# Mutating a minibinder against a Lactococcus DUF2513 domain-containing protein

The target is a DUF2513 domain-containing protein from Lactococcus.

Target sequence: MKLNPECIRDVMLDLEENLDVRGGLMLVPALEKGELKRIKKHNFEDIIYTCKKLNEANFISFSTNICAAPNPYVFSKVGTITWSGHQFLDDIRDEKVWRDVKQTASKVSSVSIPILQQISAAVIARFLGLA

Starting binder, the first reference: SNNLKIKSVEKKGKELVITFEDGDEYTIPIKKFKKKGDTYYLKAKKEFMGLKITIEVFKDKKGNPILRNIVKKKNGKKYVSDAKLPDKKVNLN

Here is the predicted structure of the unmutated complex.
Amino acid sequence: MKLNPECIRDVMLDLEENLDVRGGLMLVPALEKGELKRIKKHNFEDIIYTCKKLNEANFISFSTNICAAPNPYVFSKVGTITWSGHQFLDDIRDEKVWRDVKQTASKVSSVSIPILQQISAAVIARFLGLA
Amino acid sequence: SNNLKIKSVEKKGKELVITFEDGDEYTIPIKKFKKKGDTYYLKAKKEFMGLKITIEVFKDKKGNPILRNIVKKKNGKKYVSDAKLPDKKVNLN
């Protein structure tokens, strides 16, 4: 599967709006309740894949496993957005920044989260007159 | 580890409610329930975003409660996982 940059941003924004200090969020119940308005436009496998890669990048905590179950999509939970996850989200939050980030990322058939992060930093620097 | 541990599996009216040790819940409609003596079979199902989700609760040959989670994708690929539970965690009354 390939990462979709739009799904990455939609996940981060929906999590920021819906996570609270008391705990995490189970994806399926939250989607069923209509709480995750942005990510529902993506297919469920892309949402899960995106969450897995964001966890591997240490931007969120994400669990997909109970009792040694090999692939229990239904019980997926996001626990928190990390410090670095919030910094990344802040870099891509602005619509003008995000448009340029997407334009640059679309020049390749696939982009990793580290590359997307580097693109985002470069776009921010340009908008601020630092480059 | 990031494993979610099951705290309880309960029948509440027409729904099966799975509670995790961290307080989160998963709820799914019951389609079939049979109880005979000390044994039972419960089947709960729903469709969600192109997935067919089935949860079965039953006892194995040794009398241990089993929670079976079955996820079937649109392409026909199927995932099955079983969780063995102590009796005290399962209440299907």

All structures and outcomes here are computed, not measured.

## 1. p.Val71Ile

What is the verdict on p.Val71Ile in the binder?

Neutral, by prediction, so the reference stays. Binder Val71 only grazes target Tyr73 and Val74. Isoleucine, a slightly larger hydrophobic residue, also reaches target Asn71, but the contact remains faint.

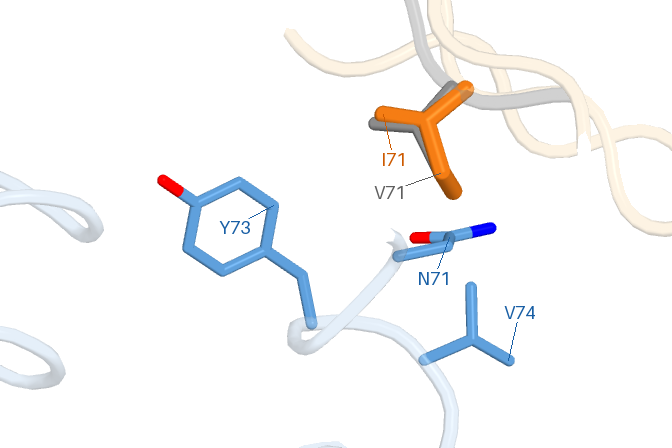
Binder p.Val71Ile beside target Asn71, Tyr73 and Val74, with the old side chain gray, the new one orange and target residues blue. In every panel, a dashed line is a polar contact in that particular model; the discussion ignores those that don't recur across predictions.

## 2. p.Leu4Glu

Does p.Leu4Glu tend to improve or spoil binding?

It is predicted to do neither and is not kept. Binder Leu4, in a loop, rests against target Phe75 and Lys77. Glutamate instead hydrogen-bonds to target Ser63, which loses its packing with binder Asn2. The gains and losses may cancel.

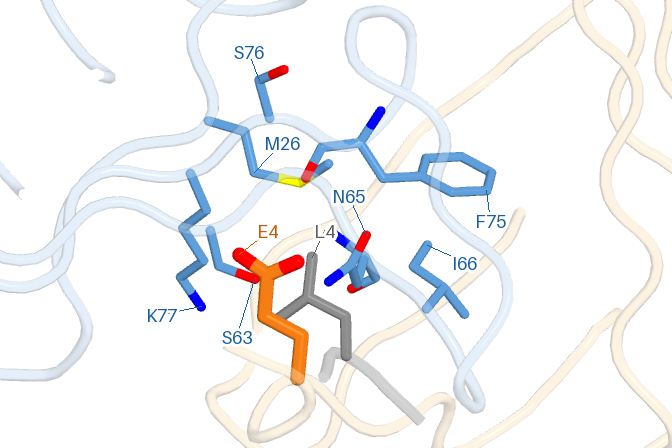
Binder p.Leu4Glu near target Ser63, Phe75 and Lys77.

## 3. p.Glu25Asp + p.Val71Phe

What does p.Glu25Asp + p.Val71Phe mean for binding?

Predicted binding is unaltered, and the reference stands. Binder position 25 loses its light touch on target Met26 and Pro29, while phenylalanine at 71 meets target Val74 more firmly than valine does. Among other shifts, binder Leu4 and Ile6 gain contacts as Lys46, Ile53 and Ile55 lose them, suggesting an even trade.

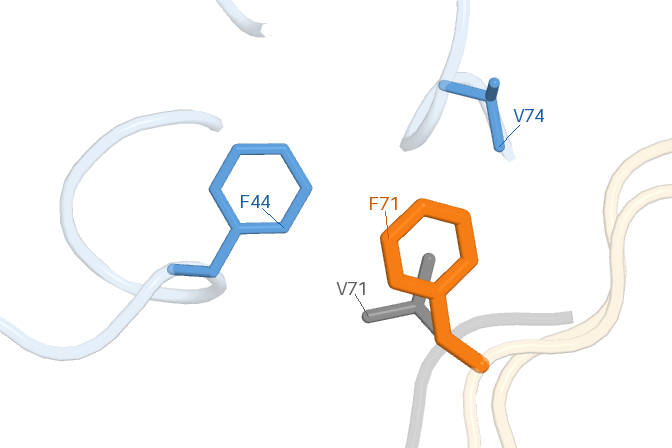
Binder p.Val71Phe near target Phe44 and Val74, with the old binder laid onto the new pose.

## 4. p.Phe20Trp + p.Glu25Asp

Would p.Phe20Trp + p.Glu25Asp bind any differently from the reference?

No, essentially no differently in the model, and neither mutation is kept. Tryptophan preserves binder Phe20's contacts with target Met26 and Phe75 and adds Ile66, so a larger aromatic ring appears to fit. Binder position 25 remains peripheral.

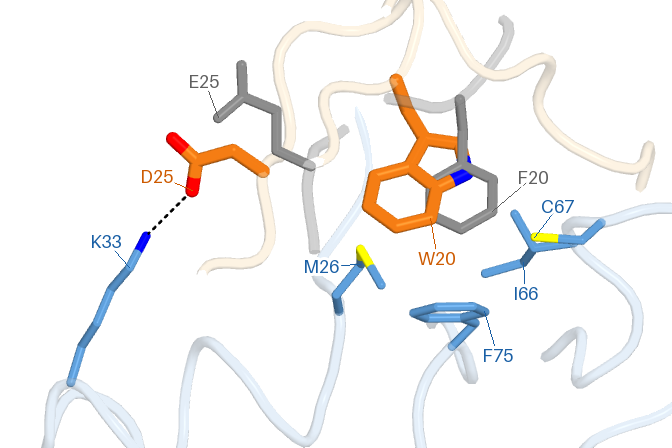
Binder p.Phe20Trp + p.Glu25Asp near target Met26, Lys33, Ile66 and Phe75.

## 5. p.Asn69Leu + p.Ala83Asp

Would p.Asn69Leu + p.Ala83Asp be a stronger or a weaker candidate?

Far stronger, by prediction, and it becomes the reference. Binder Asn69, on strand 7, only skims target Pro72, Val74 and Phe75, whereas leucine settles against this nonpolar patch. Binder position 83 goes from grazing target Cys67 to grazing Asn65 and Ile66 too, and binder Leu4 gains a backbone hydrogen bond to target Asn65. Better hydrophobic packing is a plausible cause, but neither mutation is tested alone.

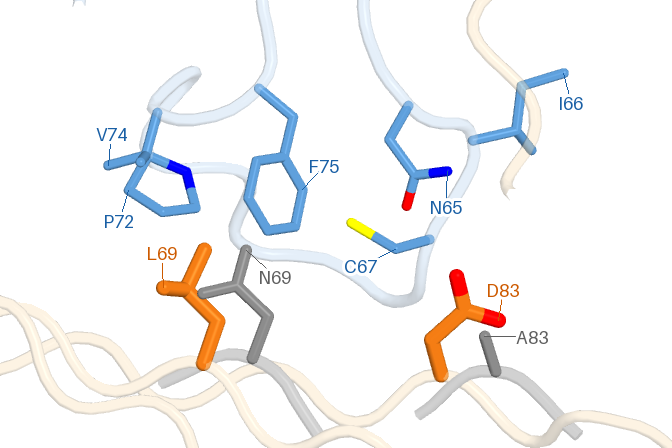
Binder p.Asn69Leu + p.Ala83Asp near target Asn65, Cys67, Pro72, Val74 and Phe75.

## 6. p.Phe20Leu + p.Ile53Met

What is the verdict on p.Phe20Leu + p.Ile53Met?

Highly detrimental in the prediction, so the pair is dropped. Binder Phe20, on strand 2, spans target Met26 and Phe75, but leucine holds only Met26. Binder position 53 meets target Val74 either way. Binder Leu67 also loses target Phe75, so poorer coverage of that ring may contribute.

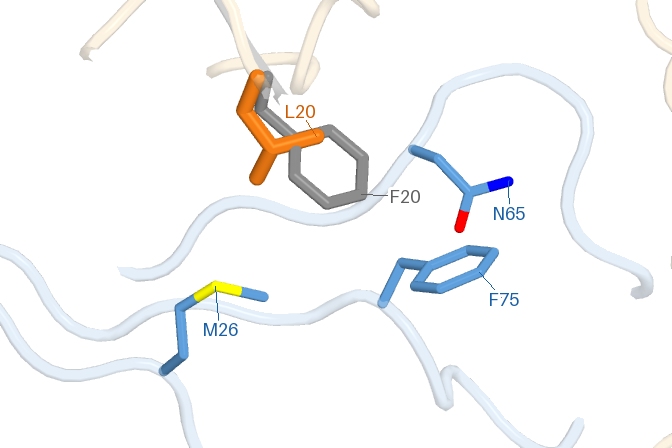
Binder p.Phe20Leu near target Met26, Asn65 and Phe75.

## 7. p.Phe48Tyr + p.Tyr79Asp

Is p.Phe48Tyr + p.Tyr79Asp likely to improve binding or spoil it?

It is predicted to spoil it badly and is discarded. Binder Phe48 sits among target Val28, Leu31, Glu32 and Phe44. Tyrosine hydrogen-bonds to the target's Leu31 backbone but loses Val28 and Phe44. Binder Tyr79 leans on target Pro70, whereas aspartate merely brushes target Pro72. Both mutations shed nonpolar contact, which may explain the decline.

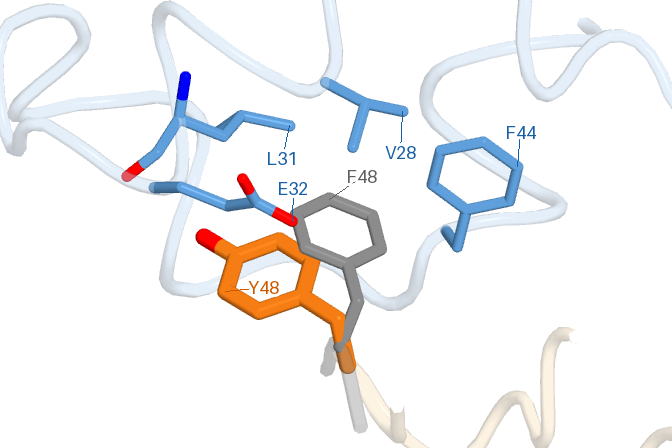
Binder p.Phe48Tyr among target Val28, Leu31, Glu32 and Phe44.

## 8. p.Tyr26His + p.Lys73Glu

What is the binding consequence of p.Tyr26His + p.Lys73Glu?

Predicted binding is greatly reduced, and the reference stays. Histidine keeps binder Tyr26's contacts with target Val28, Pro29 and Phe75 but loses Val74. Binder Lys73 forms a salt bridge with target Glu45, and glutamate puts a like charge there instead. Repulsion and lost packing could both contribute.

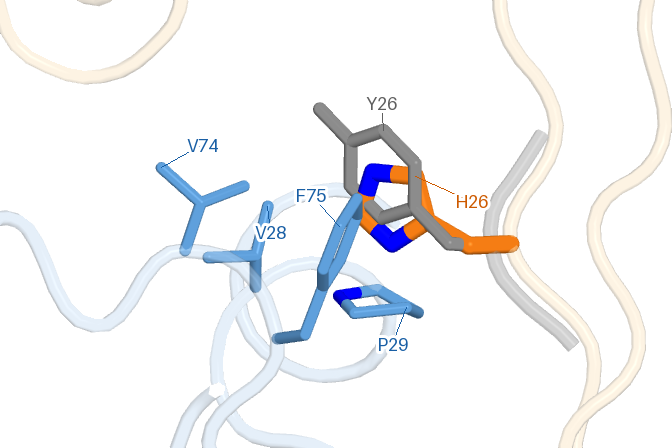
Binder p.Tyr26His near target Val28, Pro29, Val74 and Phe75.

## 9. p.Lys46Arg

Would p.Lys46Arg change how tightly the binder holds the target?

Yes, it is expected to bind more weakly, so lysine stays. Either side chain at this strand 5 position lies against target Glu32 and forms a salt bridge with it. The contacts do not explain the loss.

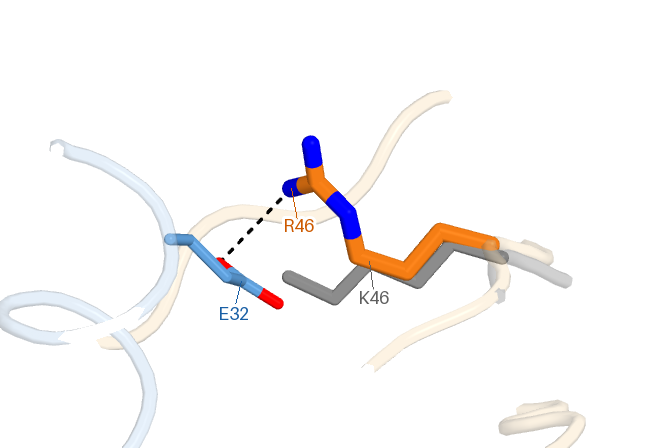
Binder p.Lys46Arg beside target Glu32.

## 10. p.Lys89Gly

Does p.Lys89Gly make a stronger or a weaker candidate?

Stronger, the model suggests, and this mutant becomes the reference. Neither lysine nor glycine in this binder loop makes lasting contact with the target, so the interface offers no explanation.

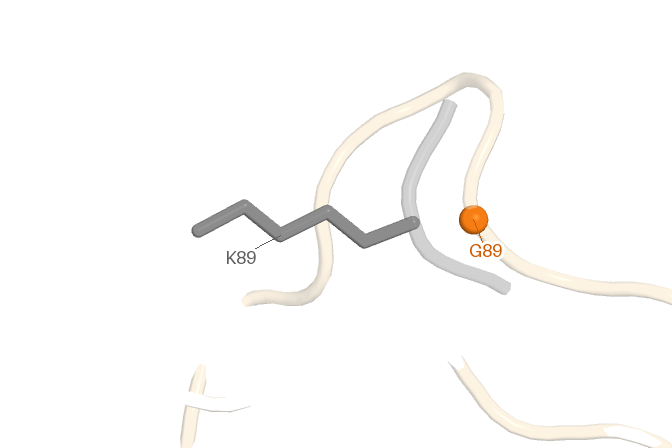
Binder p.Lys89Gly, with no target residue close enough to draw.

## 11. p.Asn2His + p.Met49His

How does p.Asn2His + p.Met49His fare?

It is predicted to be very detrimental and is not kept. Binder position 2 has only glancing contacts either way. Binder Met49, in a loop, lies against target Asn43 and Phe44. Histidine retains these and adds hydrogen bonds to the backbone of target Lys40 and His42. The contacts do not readily explain the drop, though a polar ring may suit target Phe44 less well.

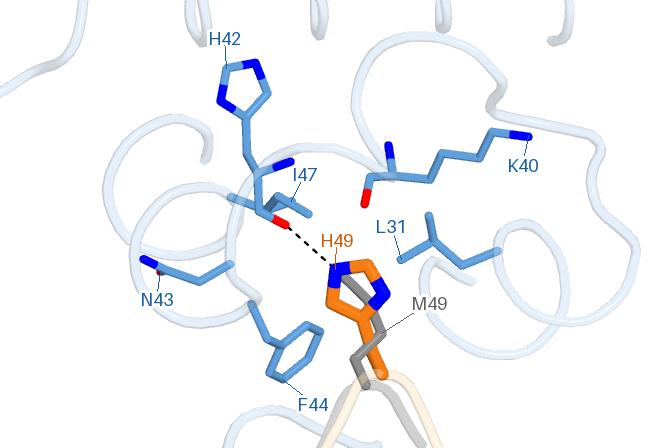
Binder p.Met49His near target Lys40, His42, Asn43 and Phe44.

## 12. p.Leu4Met

Does p.Leu4Met help or harm binding?

Neither, by prediction, so leucine stays. Methionine keeps binder Leu4's contacts and adds target Met26 and Phe75 without evident benefit. The backbone hydrogen bonds with target Thr64 and Asn65 persist with either side chain.

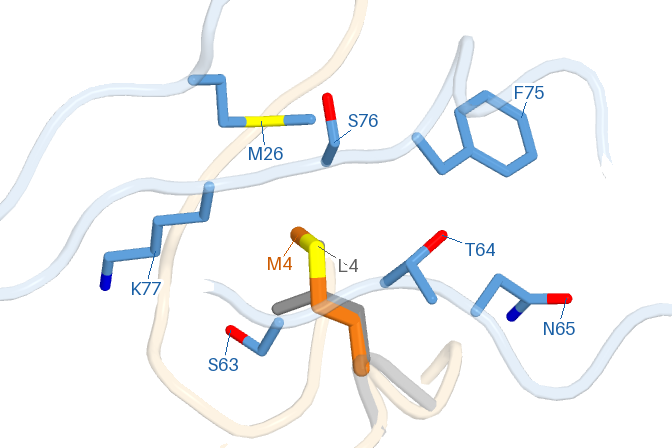
Binder p.Leu4Met near target Met26, Thr64, Asn65 and Phe75.

## 13. p.Asn2Leu + p.Asp83Lys

What does p.Asn2Leu + p.Asp83Lys do to binding?

Computed binding falls sharply, and the pair is dropped. Binder position 2 stays marginal. In the current reference, binder Asp83 hydrogen-bonds to target Asn65 and rests against Cys67, and the longer, positive lysine does neither. That loss may matter, although a cost from replacing binder Asn2 cannot be excluded.

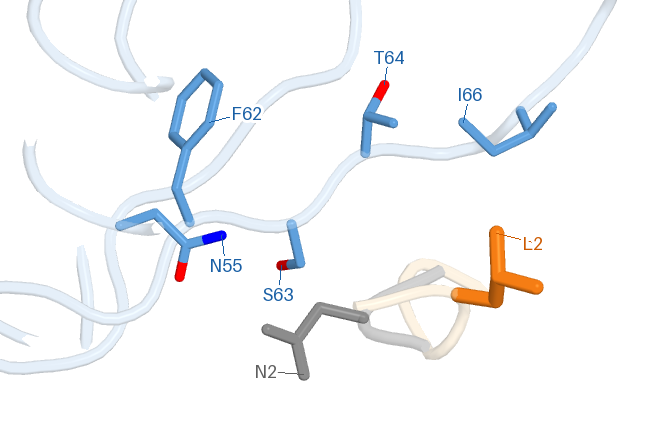
Binder p.Asn2Leu near target Phe62, Ser63 and Thr64.

## 14. p.Glu47Asp + p.Val71Thr

Would p.Glu47Asp + p.Val71Thr bind differently from the reference?

Yes, more weakly in the model, so it is set aside. Binder position 47 has no stable target contact before or after. Binder Val71 now lies against target Pro72 and Val74, and the more polar threonine keeps only Pro72. Target Glu32 also trades its salt bridge with binder Lys46 for a hydrogen bond with binder Tyr26. Either shift could contribute.

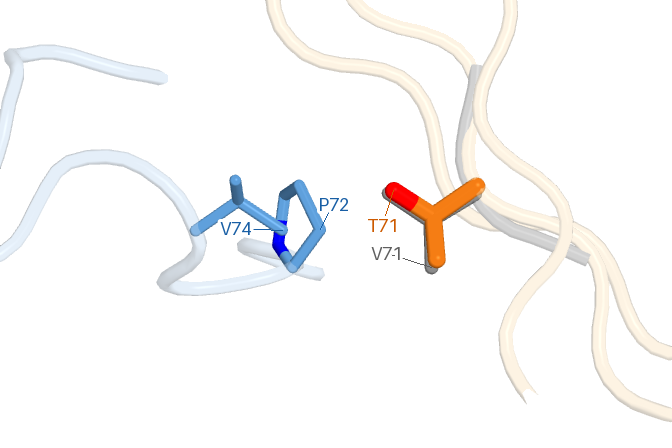
Binder p.Val71Thr beside target Pro72 and Val74.

## 15. p.Phe48Tyr + p.Asp83Ile

Is p.Phe48Tyr + p.Asp83Ile a stronger or a weaker candidate?

Weaker, by prediction, and the reference holds. Binder Tyr48 again gives up target Val28 and Phe44 for a hydrogen bond to the Leu31 backbone. Isoleucine at binder position 83 keeps target Cys67 and adds Phe75 but loses the hydrogen bond to Asn65. The new contacts apparently fail to repay those lost.

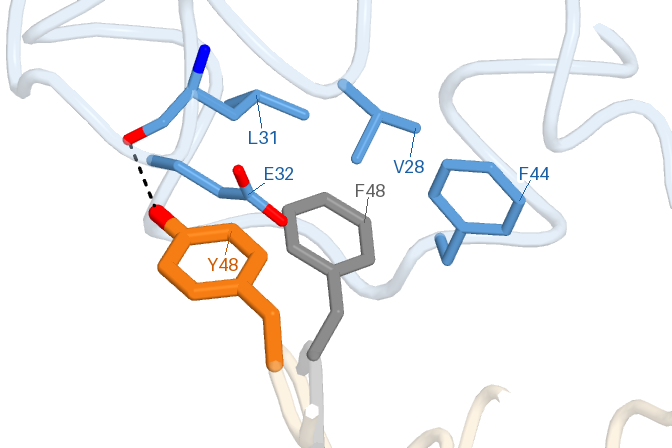
Binder p.Phe48Tyr with target Val28, Leu31, Glu32 and Phe44.

## 16. p.Asp24Glu + p.Asp83Pro

What is the verdict on p.Asp24Glu + p.Asp83Pro?

Severely detrimental in the prediction, and it is discarded. In the reference, binder Asp24 touches target Met26 and forms a salt bridge with Lys77, while binder Asp83 hydrogen-bonds to target Asn65. The mutant cannot be placed reliably on the target, so its contacts are unknown. Proline lacks a backbone amide hydrogen and might disturb binder strand 8, but that is conjecture.

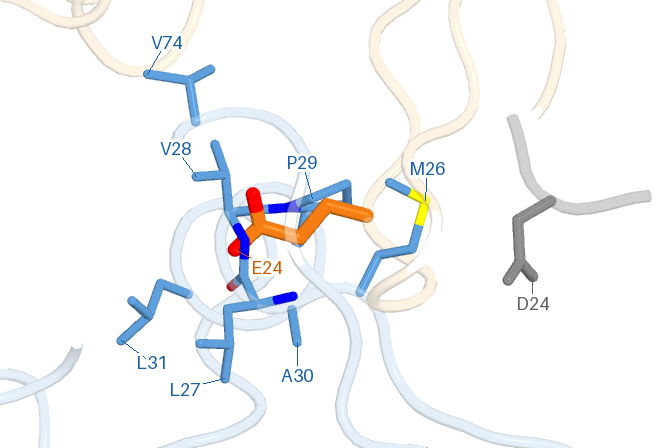
Binder p.Asp24Glu near target Met26, Val28 and Pro29, with the mutant laid onto the reference's pose.

## 17. p.Ile28Ser + p.Lys32Glu

Does p.Ile28Ser + p.Lys32Glu tend to improve or spoil binding?

It is predicted to improve it and becomes the reference. These binder positions, on strands 3 and 4, make no persistent target contact before or after. The gain is unexplained and belongs to the pair.

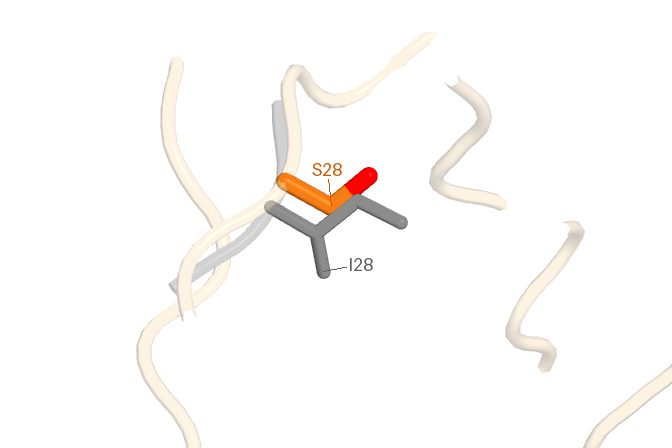
Binder p.Ile28Ser, with no target residue near enough to show.

## 18. p.Phe20Ile + p.Leu69Phe

How does p.Phe20Ile + p.Leu69Phe affect binding?

Modelled binding is much reduced, and neither mutation is kept. Binder Ile20 still meets target Met26 and Phe75. Binder Leu69 rests on target Phe75 in this reference, and phenylalanine adds Val74. These contacts do not explain the drop, though shifts elsewhere may contribute, including binder Leu4's lost backbone hydrogen bond to target Asn65.

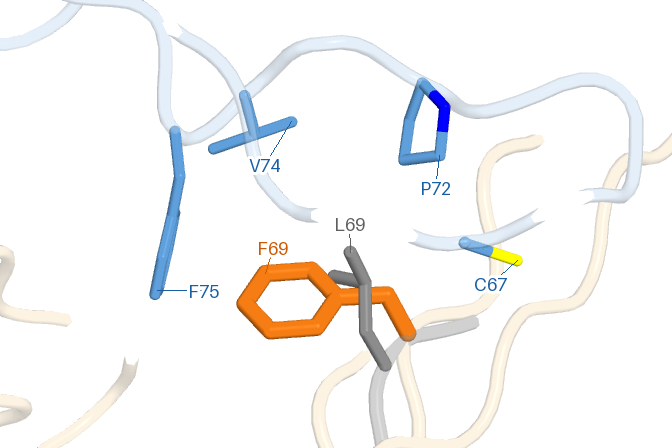
Binder p.Leu69Phe near target Cys67, Pro72, Val74 and Phe75.

## 19. p.Asp22Asn

Would p.Asp22Asn leave binding any different?

No, it is predicted to be essentially the same, and the reference stays. Binder Asp22, in a loop, forms a salt bridge with target Lys77, which neutral asparagine only brushes. Binder Asp24 also pairs with that lysine and may suffice.

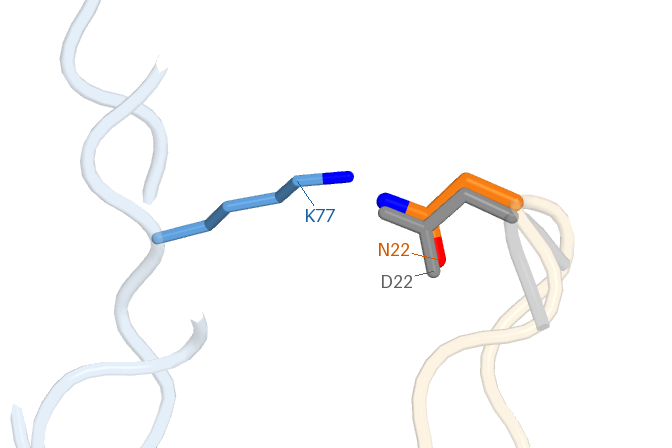
Binder p.Asp22Asn beside target Lys77.

## The resulting design

The best design overall carries p.Ile28Ser + p.Lys32Glu + p.Asn69Leu + p.Ala83Asp + p.Lys89Gly. It is predicted to bind far better than the start, with a confidently modelled interface.

Final sequence: SNNLKIKSVEKKGKELVITFEDGDEYTSPIKEFKKKGDTYYLKAKKEFMGLKITIEVFKDKKGNPILRLIVKKKNGKKYVSDDKLPDKGVNLN

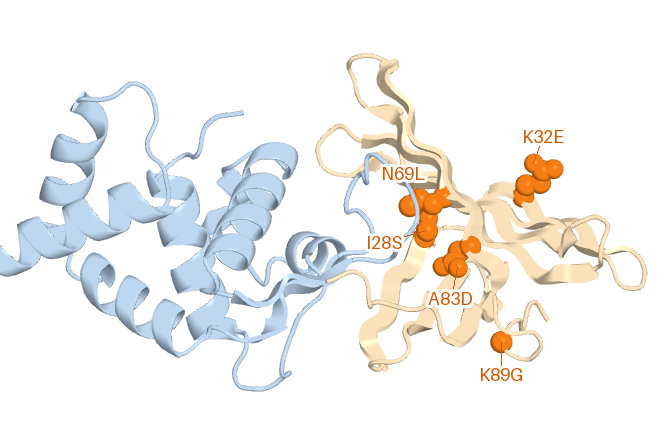
The whole final complex, with the target pale blue, the binder pale orange and side chains that differ from the start as orange spheres.

## What does this target want from a binder?

The predictions favor hydrophobic cover over target Met26, Pro72, Val74 and especially Phe75, supplied by binder Ile18, Phe20, Tyr26, Ile53, Ile55, Leu67, Leu69, Val71 and Tyr79. They lean toward an aromatic ring at binder position 20, leucine at 69 and a nonpolar residue at 71. Around target Phe44, they favor nonpolar binder Phe48, Met49 and Leu51.

The favored polar pairings are binder Lys46 with target Glu32, binder Lys73 with target Glu45, binder Asp24 with target Lys77, and binder Asp83 with target Asn65. Binder positions 4 and 22 tolerate the replacements tried. Away from the interface, binder Gly89 and the Ser28 and Glu32 pair are favored for reasons the contacts do not reveal.

Since many mutations come in pairs, most single-position preferences are inferences. With that caution, the predictions favor avoiding arginine at binder position 46, negative charge facing target Glu45, smaller side chains at binder positions 20, 26 and 79, replacement of binder Asp83, and more polar residues at binder positions 48 and 49, even when they add hydrogen bonds.